Researcher: The target is a NUDIX domain-containing protein from an uncultured Tenacibaculum species, possibly just one domain of it. The binder is a nanobody, numbered sequentially along its chain rather than by an antibody scheme.

Target sequence: MKIVKEYSSGGVIFRKVDNKNKEVLLIRVRKNGFELPKGHIEQGESESQAAIRECKEEVGIINDLVLGDKVGEIAYSFISENKTIQKKVSYYSITFSGVFNYIKPKNTREIIWISERELETIELVNEELRSIIAKCLL

Starting nanobody: QVQLQESGGGLVQPGGSLRLSCAASGSTGIIHLMGWYRQPPGKQREWVATINYYGKTAYADSVKGRFAISRDNAKNTVYLQMNDLKPEDTAVYYCNALPGLNKSWGQGTQVTVSS

In silico complex, binder last:
Amino acid sequence: MKIVKEYSSGGVIFRKVDNKNKEVLLIRVRKNGFELPKGHIEQGESESQAAIRECKEEVGIINDLVLGDKVGEIAYSFISENKTIQKKVSYYSITFSGVFNYIKPKNTREIIWISERELETIELVNEELRSIIAKCLL
Amino acid sequence: QVQLQESGGGLVQPGGSLRLSCAASGSTGIIHLMGWYRQPPGKQREWVATINYYGKTAYADSVKGRFAISRDNAKNTVYLQMNDLKPEDTAVYYCNALPGLNKSWGQGTQVTVSS
Repeated sequence: MKIVKEYSSGGVIFRKVDNKNKEVLLIRVRKNGFELPKGHIEQGESESQAAIRECKEEVGIINDLVLGDKVGEIAYSFISENKTIQKKVSYYSITFSGVFNYIKPKNTREIIWISERELETIELVNEELRSIIAKCLL
Repeated sequence: QVQLQESGGGLVQPGGSLRLSCAASGSTGIIHLMGWYRQPPGKQREWVATINYYGKTAYADSVKGRFAISRDNAKNTVYLQMNDLKPEDTAVYYCNALPGLNKSWGQGTQVTVSS
């Protein structure tokens, strides 16, 4: 059986609300459930370059983005058309200066800022995202 | 813009129960999170409980086992069942909703636990 590898990168965009509290930006693209902005790594692009680009594309964020550390990965496999697809999504922490400013893309239905308290109950498209998001909120 | 109306507050003796309600109107879609906060006299507003659209809940440690949050999605209403009330539960209780970038808040309802 043929193995196909797919690589994506995304961002955990966070902001400080006060000395103790942070919020993470989530998006909703389809049905019910929030996720982090992400997308395929393009030819000639590093993981971190893709994370920055996908955040700008899927959020429409205008602020200059500041790349932080890699937060983690989500890896999974599935079978499609007699191929095993092995997907890996790398997530980087991302900050910005100034007041959040954006032009919401047409394909992004909602953008929200969530706190640590809200993370426990917010619906996510993939539950593995919860641990990745939590690393930036602590 | 979502508008929120709390009700159900009052004066109750220690050990008693109250049920708070908060109806949301003006929603343009799903209200993903609804919750309760409270502001005790002379203190900052503090989180009490949150519930998502599908009924998943979370509680502050101080109210676990005594308070229960629930919601009726057909009525866009969130409830807080408060049992075994203590004097330290005295506060103005606020509901909130997170339909998007900005939280919406109600005007509050007073709960007083006193003998």

Where does it sit?

Modeller: Against the target's strand from Glu110 to Ile114 and the helix and loop from Arg117 to Glu123, a surface mixing glutamates with hydrophobic side chains. All structures and binding effects here are computed by a model, not measured. Substitutions are always in the nanobody, and the residues they contact are the target's.

Researcher: The first round changes CDR2: Tyr54 to Arg, Lys56 to Asp and Ala58 to Tyr. Tyr54 hydrogen-bonds to Asn32 and rests on Glu123, Lys56 bonds to the Glu120 backbone near Arg130, and Ala58 touches Glu120. What happens?

Modeller: Predicted affinity is much lower, and the variant has no reliable placement. Tyr58 may crowd Glu120, or Asp56 may be repelled by it, but the effects can't be separated.

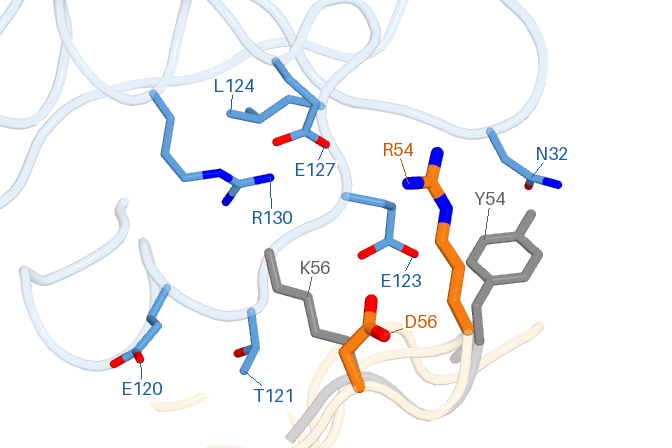
Tyr54 to Arg and Lys56 to Asp laid onto the parent's pose near target Asn32, Glu120 and Glu123, with old side chains gray, new ones orange and target residues blue. Dashes in these pictures mark polar contacts in a single prediction; the description keeps to bonds found in a majority of the models.

Researcher: What about His32 to Asn, Leu33 to Ala and Lys56 to Leu? In CDR1, His32 lies against Phe34 and hydrogen-bonds to Glu110, while Leu33 nestles among Glu118, Thr121 and Ile122.

Modeller: Predicted affinity drops steeply, with no trustworthy pose. Shrinking Leu33 could leave a gap, and leucine at 56 can't donate lysine's hydrogen bond.

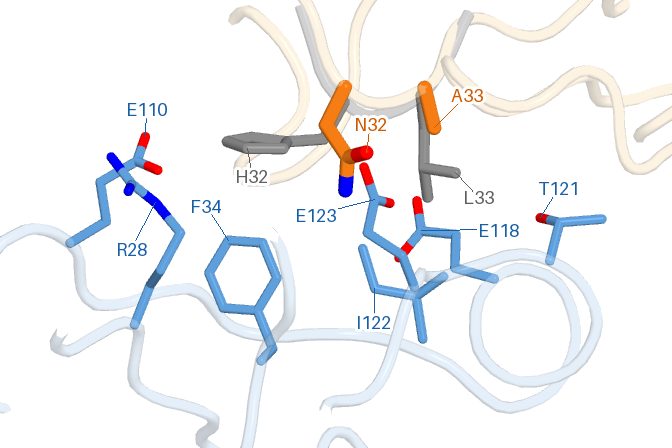
His32 to Asn and Leu33 to Ala on the parent's pose, near target Phe34, Glu110 and Ile122.

Researcher: Next are Leu33 to Arg, Asn52 to His and Pro99 to Tyr. Asn52 in CDR2 bonds to the Thr121 backbone, and Pro99 in CDR3 only grazes Glu110.

Modeller: The result is far lower predicted affinity and an uncertain placement. Burying a charge against Ile122 may be costly, though either of the other substitutions could contribute.

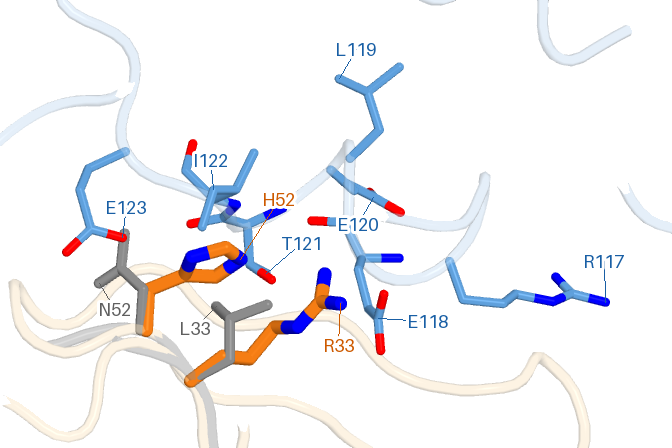
Leu33 to Arg and Asn52 to His on the parent's pose, near target Glu118, Thr121 and Ile122.

Researcher: And His32 to Ile, Leu33 to Pro and Gly100 to Ala? That CDR3 glycine brushes Ile111 and Ile112.

Modeller: Much lower again in predicted affinity, with no settled pose. Isoleucine's side chain can't hydrogen-bond to Glu110, and proline might distort CDR1.

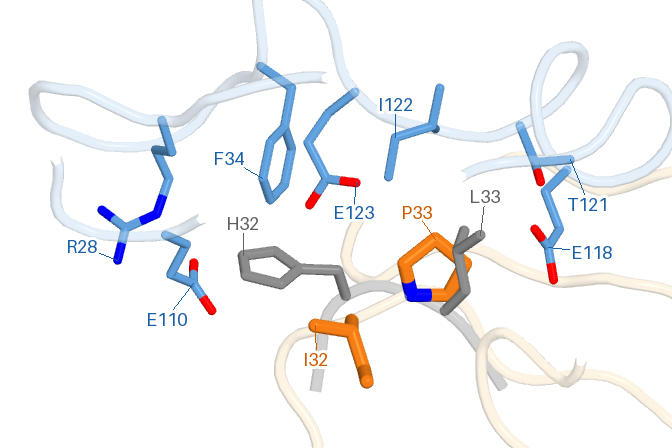
His32 to Ile and Leu33 to Pro on the parent's pose, near target Phe34, Glu110 and Thr121.

Researcher: Take Thr57 to Lys, Leu98 to Arg and Lys103 to Ser. Thr57 in CDR2 skims Thr121. In CDR3, Leu98 lightly touches Trp113, Ile114 and Glu118, and Lys103 forms a salt bridge with Glu118.

Modeller: Predicted affinity is higher, so this becomes the parent sequence. Arg98 forms salt bridges with Glu23 and Glu118, lies against Ile112 and Trp113, and bonds to the Trp113 backbone, although it sits near the like-charged Arg15. Binder Leu101 gains contact with Trp113. Lys57 stays marginal and Ser103 makes no lasting contact, so Arg98 is the likely contributor, though it isn't isolated.

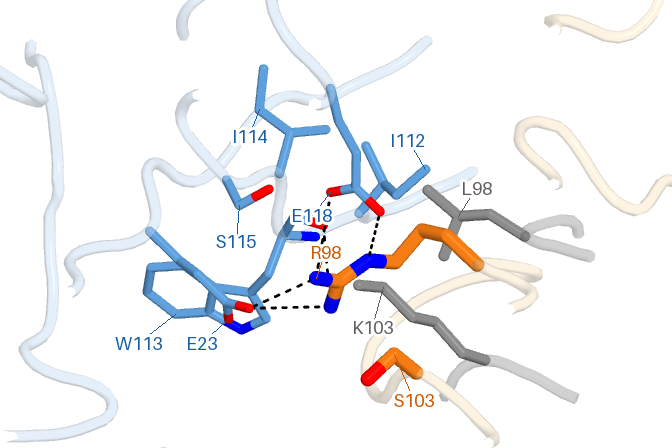
Leu98 to Arg and Lys103 to Ser beside target Glu23, Trp113 and Glu118.

Researcher: What does Leu33 to Tyr do alone, in that spot among Glu118, Thr121 and Ile122?

Modeller: It gives much lower predicted affinity. Tyrosine keeps those neighbours and bonds to the Glu118 and Ile122 backbones. However, binder Thr50 loses Thr121, and Lys56 trades its Glu120 bond for contact with Thr121. The new hydrogen bonds may not repay the cost of burying a hydroxyl.

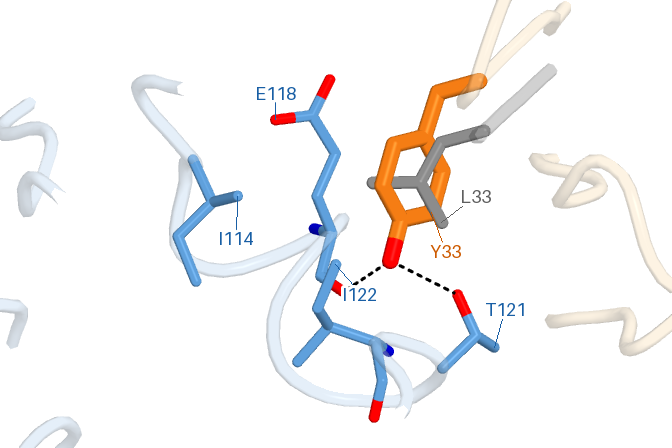
Leu33 to Tyr among target Glu118, Thr121 and Ile122.

Researcher: And Leu33 to Phe, the same ring without the hydroxyl?

Modeller: Predicted affinity is far lower here too. Phenylalanine keeps leucine's contacts and adds Ile112, while Lys56 again replaces Thr50 against Thr121. The hydroxyl can't be the whole problem in this parent, and the contacts don't explain so large a drop.

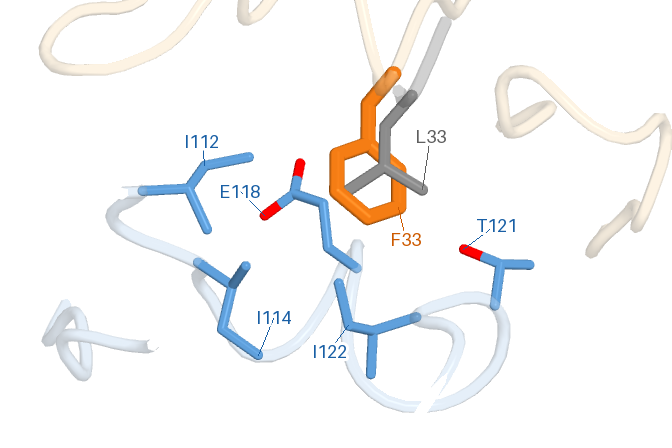
Leu33 to Phe among target Ile112, Glu118, Thr121 and Ile122.

Researcher: Consider His32 to Asp, Arg98 to Asn and Gly100 to His. His32 now touches Ile112 as well as Phe34 and Glu110, Arg98 holds its salt bridges, and Gly100 skirts the strand.

Modeller: Predicted affinity falls a long way, and the pose is unreliable. Asp32 would face the like-charged Glu110, and Asn98 can't offer Glu23 and Glu118 a positive partner.

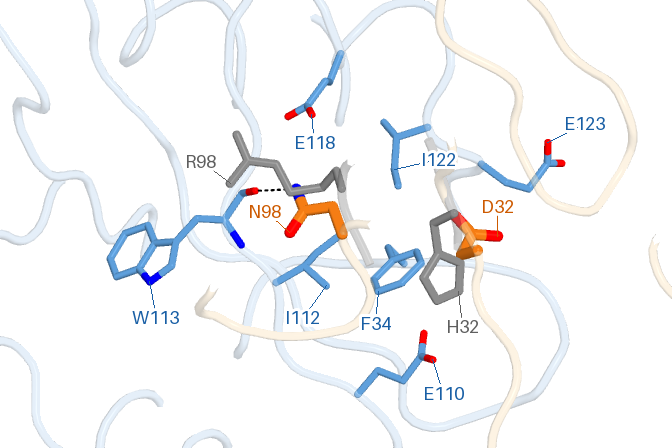
Arg98 to Asn and His32 to Asp near target Glu110, Trp113 and Glu118.

Researcher: How about Asn52 to Ser, Arg98 to Lys and Gly100 to Pro, affecting the bond to Thr121, the salt bridges and the light strand contact?

Modeller: That variant has lower predicted affinity. Lys98 keeps the salt bridges and the backbone bond, but neither it nor Leu101 rests on Trp113 any longer. Ser52 bonds to Glu123 instead of Thr121, and Pro100 makes no persistent contact. A looser fit along the strand may be responsible.

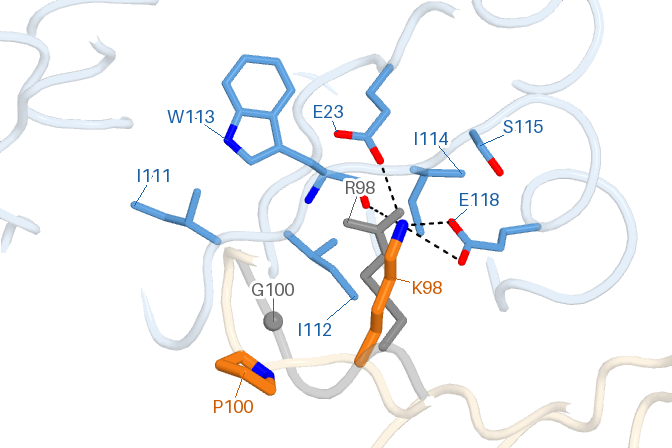
Arg98 to Lys and Gly100 to Pro near target Glu23, Trp113 and Glu118.

Researcher: Then Leu33 to Pro, Gly100 to Ala and Leu101 to Trp? Leu101 in CDR3 touches Tyr102, Ile111 and Trp113, and its backbone bonds to Arg15.

Modeller: Predicted affinity is much lower, without a dependable pose. Tryptophan may be too bulky, but the other substitutions also appeared together in an earlier steep drop.

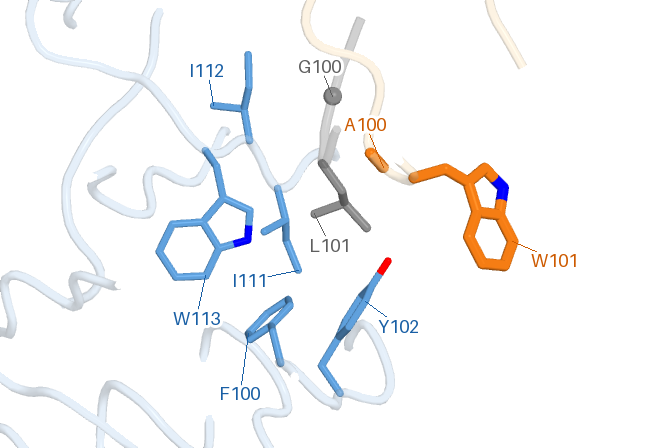
Leu101 to Trp and Gly100 to Ala on the parent's pose, near target Tyr102, Ile111 and Trp113.

Researcher: What about Arg98 to Val alone, replacing the residue that bridges Glu23 and Glu118?

Modeller: A large fall in predicted affinity follows, and the placement becomes doubtful. With serine at 103, this leaves those glutamates without a positive partner from the binder, which probably explains it.

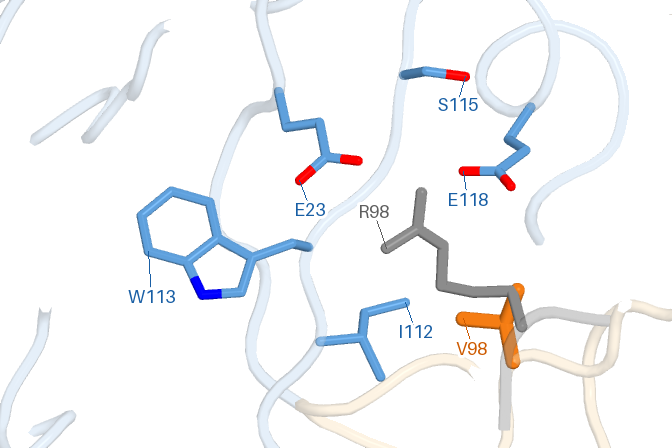
Arg98 to Val near target Glu23, Ile112 and Glu118.

Researcher: Suppose Arg98 to Val comes with Asn52 to Ser and Ser103 to Arg. Asn52 holds Thr121, and Ser103 has no regular partner.

Modeller: Predicted affinity is about level with the parent sequence, which stays. Arg103 takes over the salt bridges to Glu23 and Glu118, Val98 touches Ile112, and Ser52 touches Thr121 without the hydrogen bond. Compared with the previous round, this suggests the charge can come from either 98 or 103.

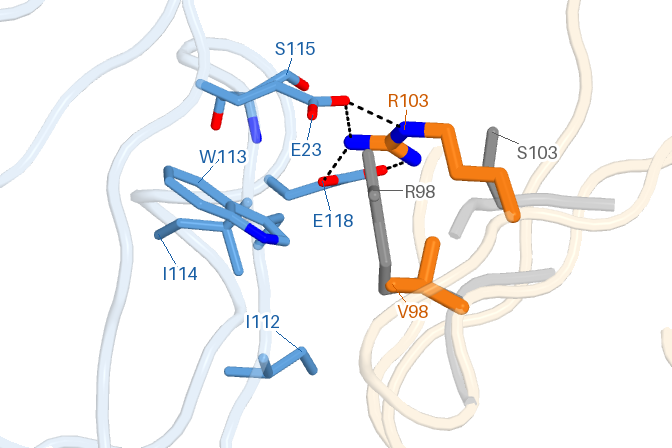
Arg98 to Val and Ser103 to Arg near target Glu23, Ile112 and Glu118.

Researcher: Next, Thr50 to Pro, Asn96 to Met and Arg98 to Glu. Thr50 in CDR2 rests on Thr121, and Asn96 in CDR3 just reaches Glu118.

Modeller: Predicted affinity is far lower, with no credible pose. Glu98 would put a negative charge beside the target's glutamates, and proline could disrupt the binder's strand at 50.

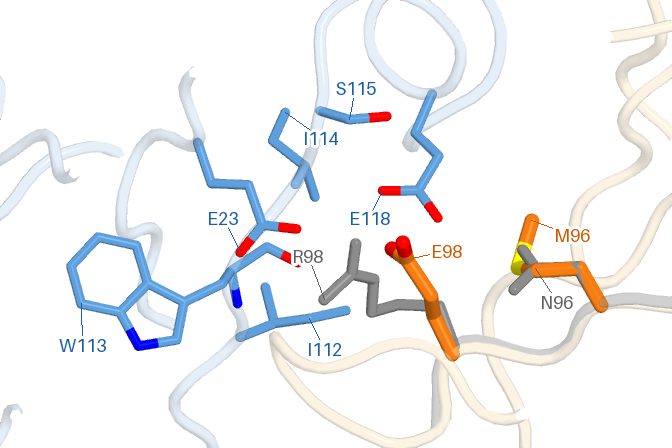
Arg98 to Glu and Asn96 to Met on the parent's pose, near target Glu23 and Glu118.

Researcher: What of Leu33 to Phe, Leu101 to Val and Ser103 to Arg? The leucines sit by Ile122 and Ile111 respectively, and the serine is unengaged.

Modeller: Together they give higher predicted affinity and become the parent sequence. Arg103 pairs with Glu23 and Glu118, Phe33 adds Ile112, and Val101 touches the target's Phe100, Tyr102, Ile111 and Trp113. Thr50 loses Thr121, and Lys56 shifts there from Glu120. Phe33 alone lowered predicted affinity sharply, so either its companions outweigh it or they change how it fits.

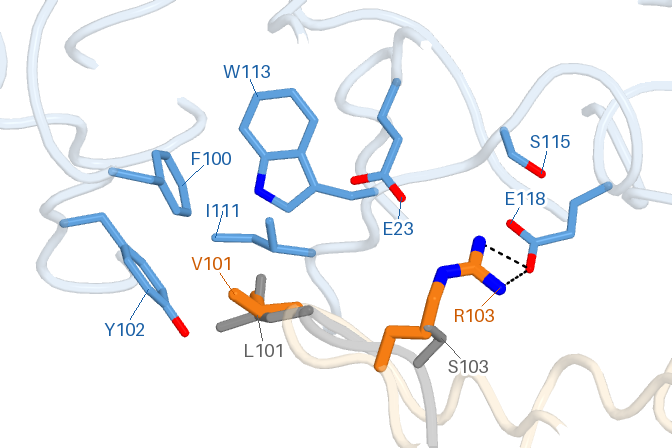
Leu101 to Val and Ser103 to Arg near target Glu23, Phe100, Tyr102 and Glu118.

Researcher: From there, what about Phe33 to Tyr, Tyr54 to Gly and Asn96 to Gln? Phe33 spans Ile112 to Ile122, Tyr54 leans on Glu123, and Asn96 grazes Glu118.

Modeller: Predicted affinity is much lower, and no pose is convincing. Tyr33 also fared poorly alone, and glycine leaves no side chain to meet Glu123, so both are suspects.

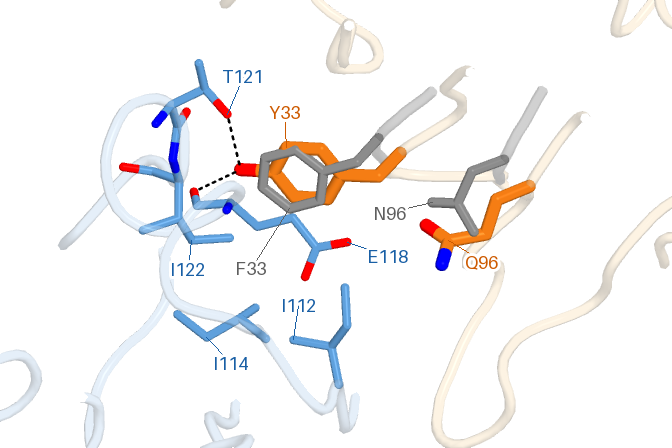
Phe33 to Tyr and Asn96 to Gln near target Ile112, Glu118 and Ile122.

Researcher: And His32 to Tyr, Phe33 to Lys and Gly100 to Tyr? His32 still bonds to Glu110, and Gly100 now makes a backbone-to-backbone hydrogen bond with Trp113.

Modeller: They leave predicted affinity far lower and the pose unresolved. Lysine would bring charge between the isoleucines, and a ring at 100 may obstruct the close backbone approach.

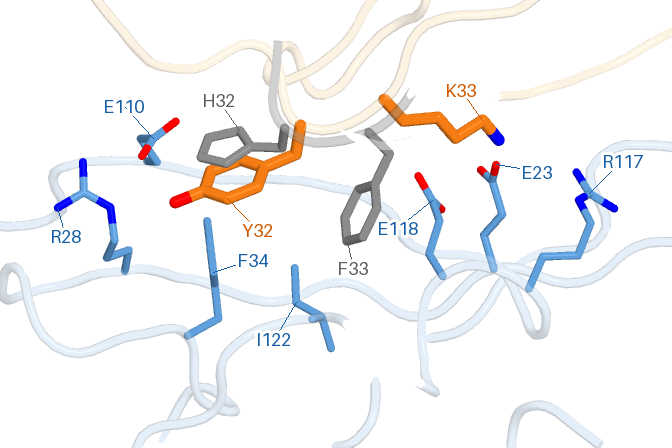
His32 to Tyr and Phe33 to Lys near target Phe34, Glu110 and Ile122.

Researcher: Now His32 to Trp, Lys56 to Tyr and Arg103 to Tyr. His32 sits by Phe34, Glu110 and Ile112, Lys56 touches Thr121, and Arg103 bridges Glu23 and Glu118.

Modeller: Much lower predicted affinity results, with placement again uncertain. Tyr103 gives up the salt bridges and Trp32 may be too large, but neither is isolated.

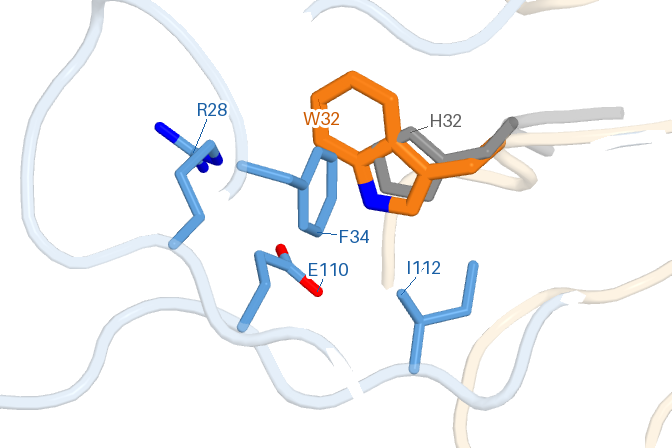
His32 to Trp near target Phe34, Glu110 and Ile112.

Researcher: What does Arg98 to Val do in this parent? Arg98 still pairs with Glu23 and Glu118, bonds to Trp113 and lies near Arg15.

Modeller: Predicted affinity is higher, and the substitution is kept. Val98 touches only Ile112, but Thr50 gains a hydrogen bond to the Arg117 backbone and Lys56 regains its bond to Glu120. With Arg103 serving the glutamates, Arg98 is probably redundant, and removing it may ease repulsion from Arg15. The same substitution had the opposite effect when 103 was serine.

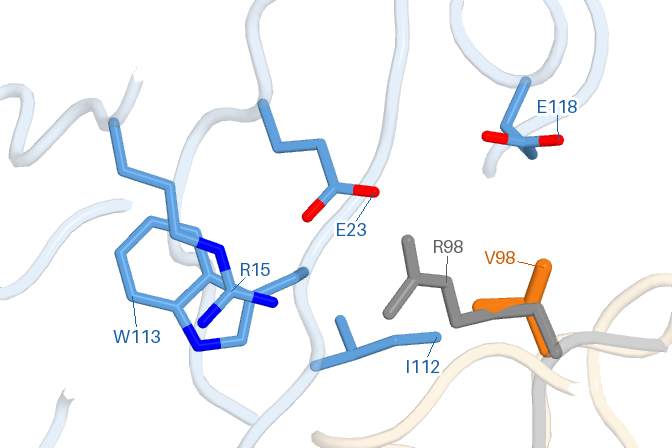
Arg98 to Val near target Arg15, Glu23, Ile112 and Glu118.

Researcher: Which design is best overall?

Modeller: That last one, with a confidently modelled interface and much higher predicted affinity than the start. Its net substitutions are Leu33 to Phe, Thr57 to Lys, Leu98 to Val, Leu101 to Val and Lys103 to Arg.

Final nanobody: QVQLQESGGGLVQPGGSLRLSCAASGSTGIIHFMGWYRQPPGKQREWVATINYYGKKAYADSVKGRFAISRDNAKNTVYLQMNDLKPEDTAVYYCNAVPGVNRSWGQGTQVTVSS

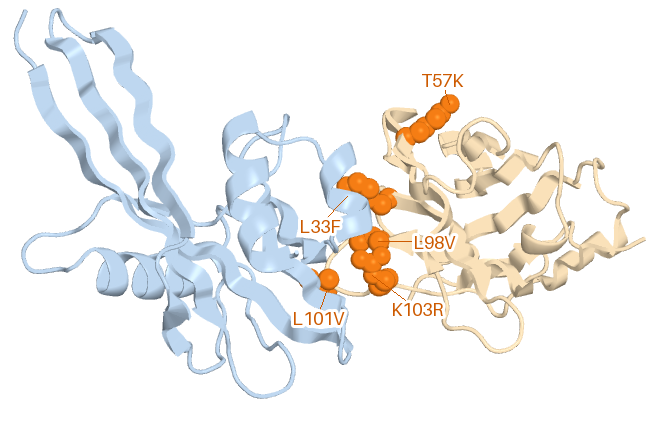
The whole final complex, with the target pale blue, the binder pale orange and side chains that differ from the start as orange spheres.

Researcher: So what does this target want from a binder?

Modeller: The predictions most clearly favor a positive side chain reaching the target's Glu23 and Glu118, best supplied by Arg103 with a small hydrophobic valine at 98 against Ile112. Along the strand, they favor Gly100 approaching the Trp113 backbone and an aliphatic residue at 101 against the target's Tyr102, Ile111 and Trp113. Position 33 suits a hydrophobic side chain, leucine or, in the right context, phenylalanine.

The remaining interface comes from binder His32 at Phe34 and Glu110, framework Trp47 on Arg117, Tyr54 on Glu123, Ala58 on Glu120, and Thr50, Asn52 and Lys56 bonding to the target's backbone. These are best retained, though none was changed alone.

The predictions disfavor leaving Glu23 and Glu118 unpaired or putting tyrosine at 33. Less certainly, since these came in combinations, they disfavor charge or proline at 33, acidic residues facing the glutamates, and any replacement of His32 or Gly100.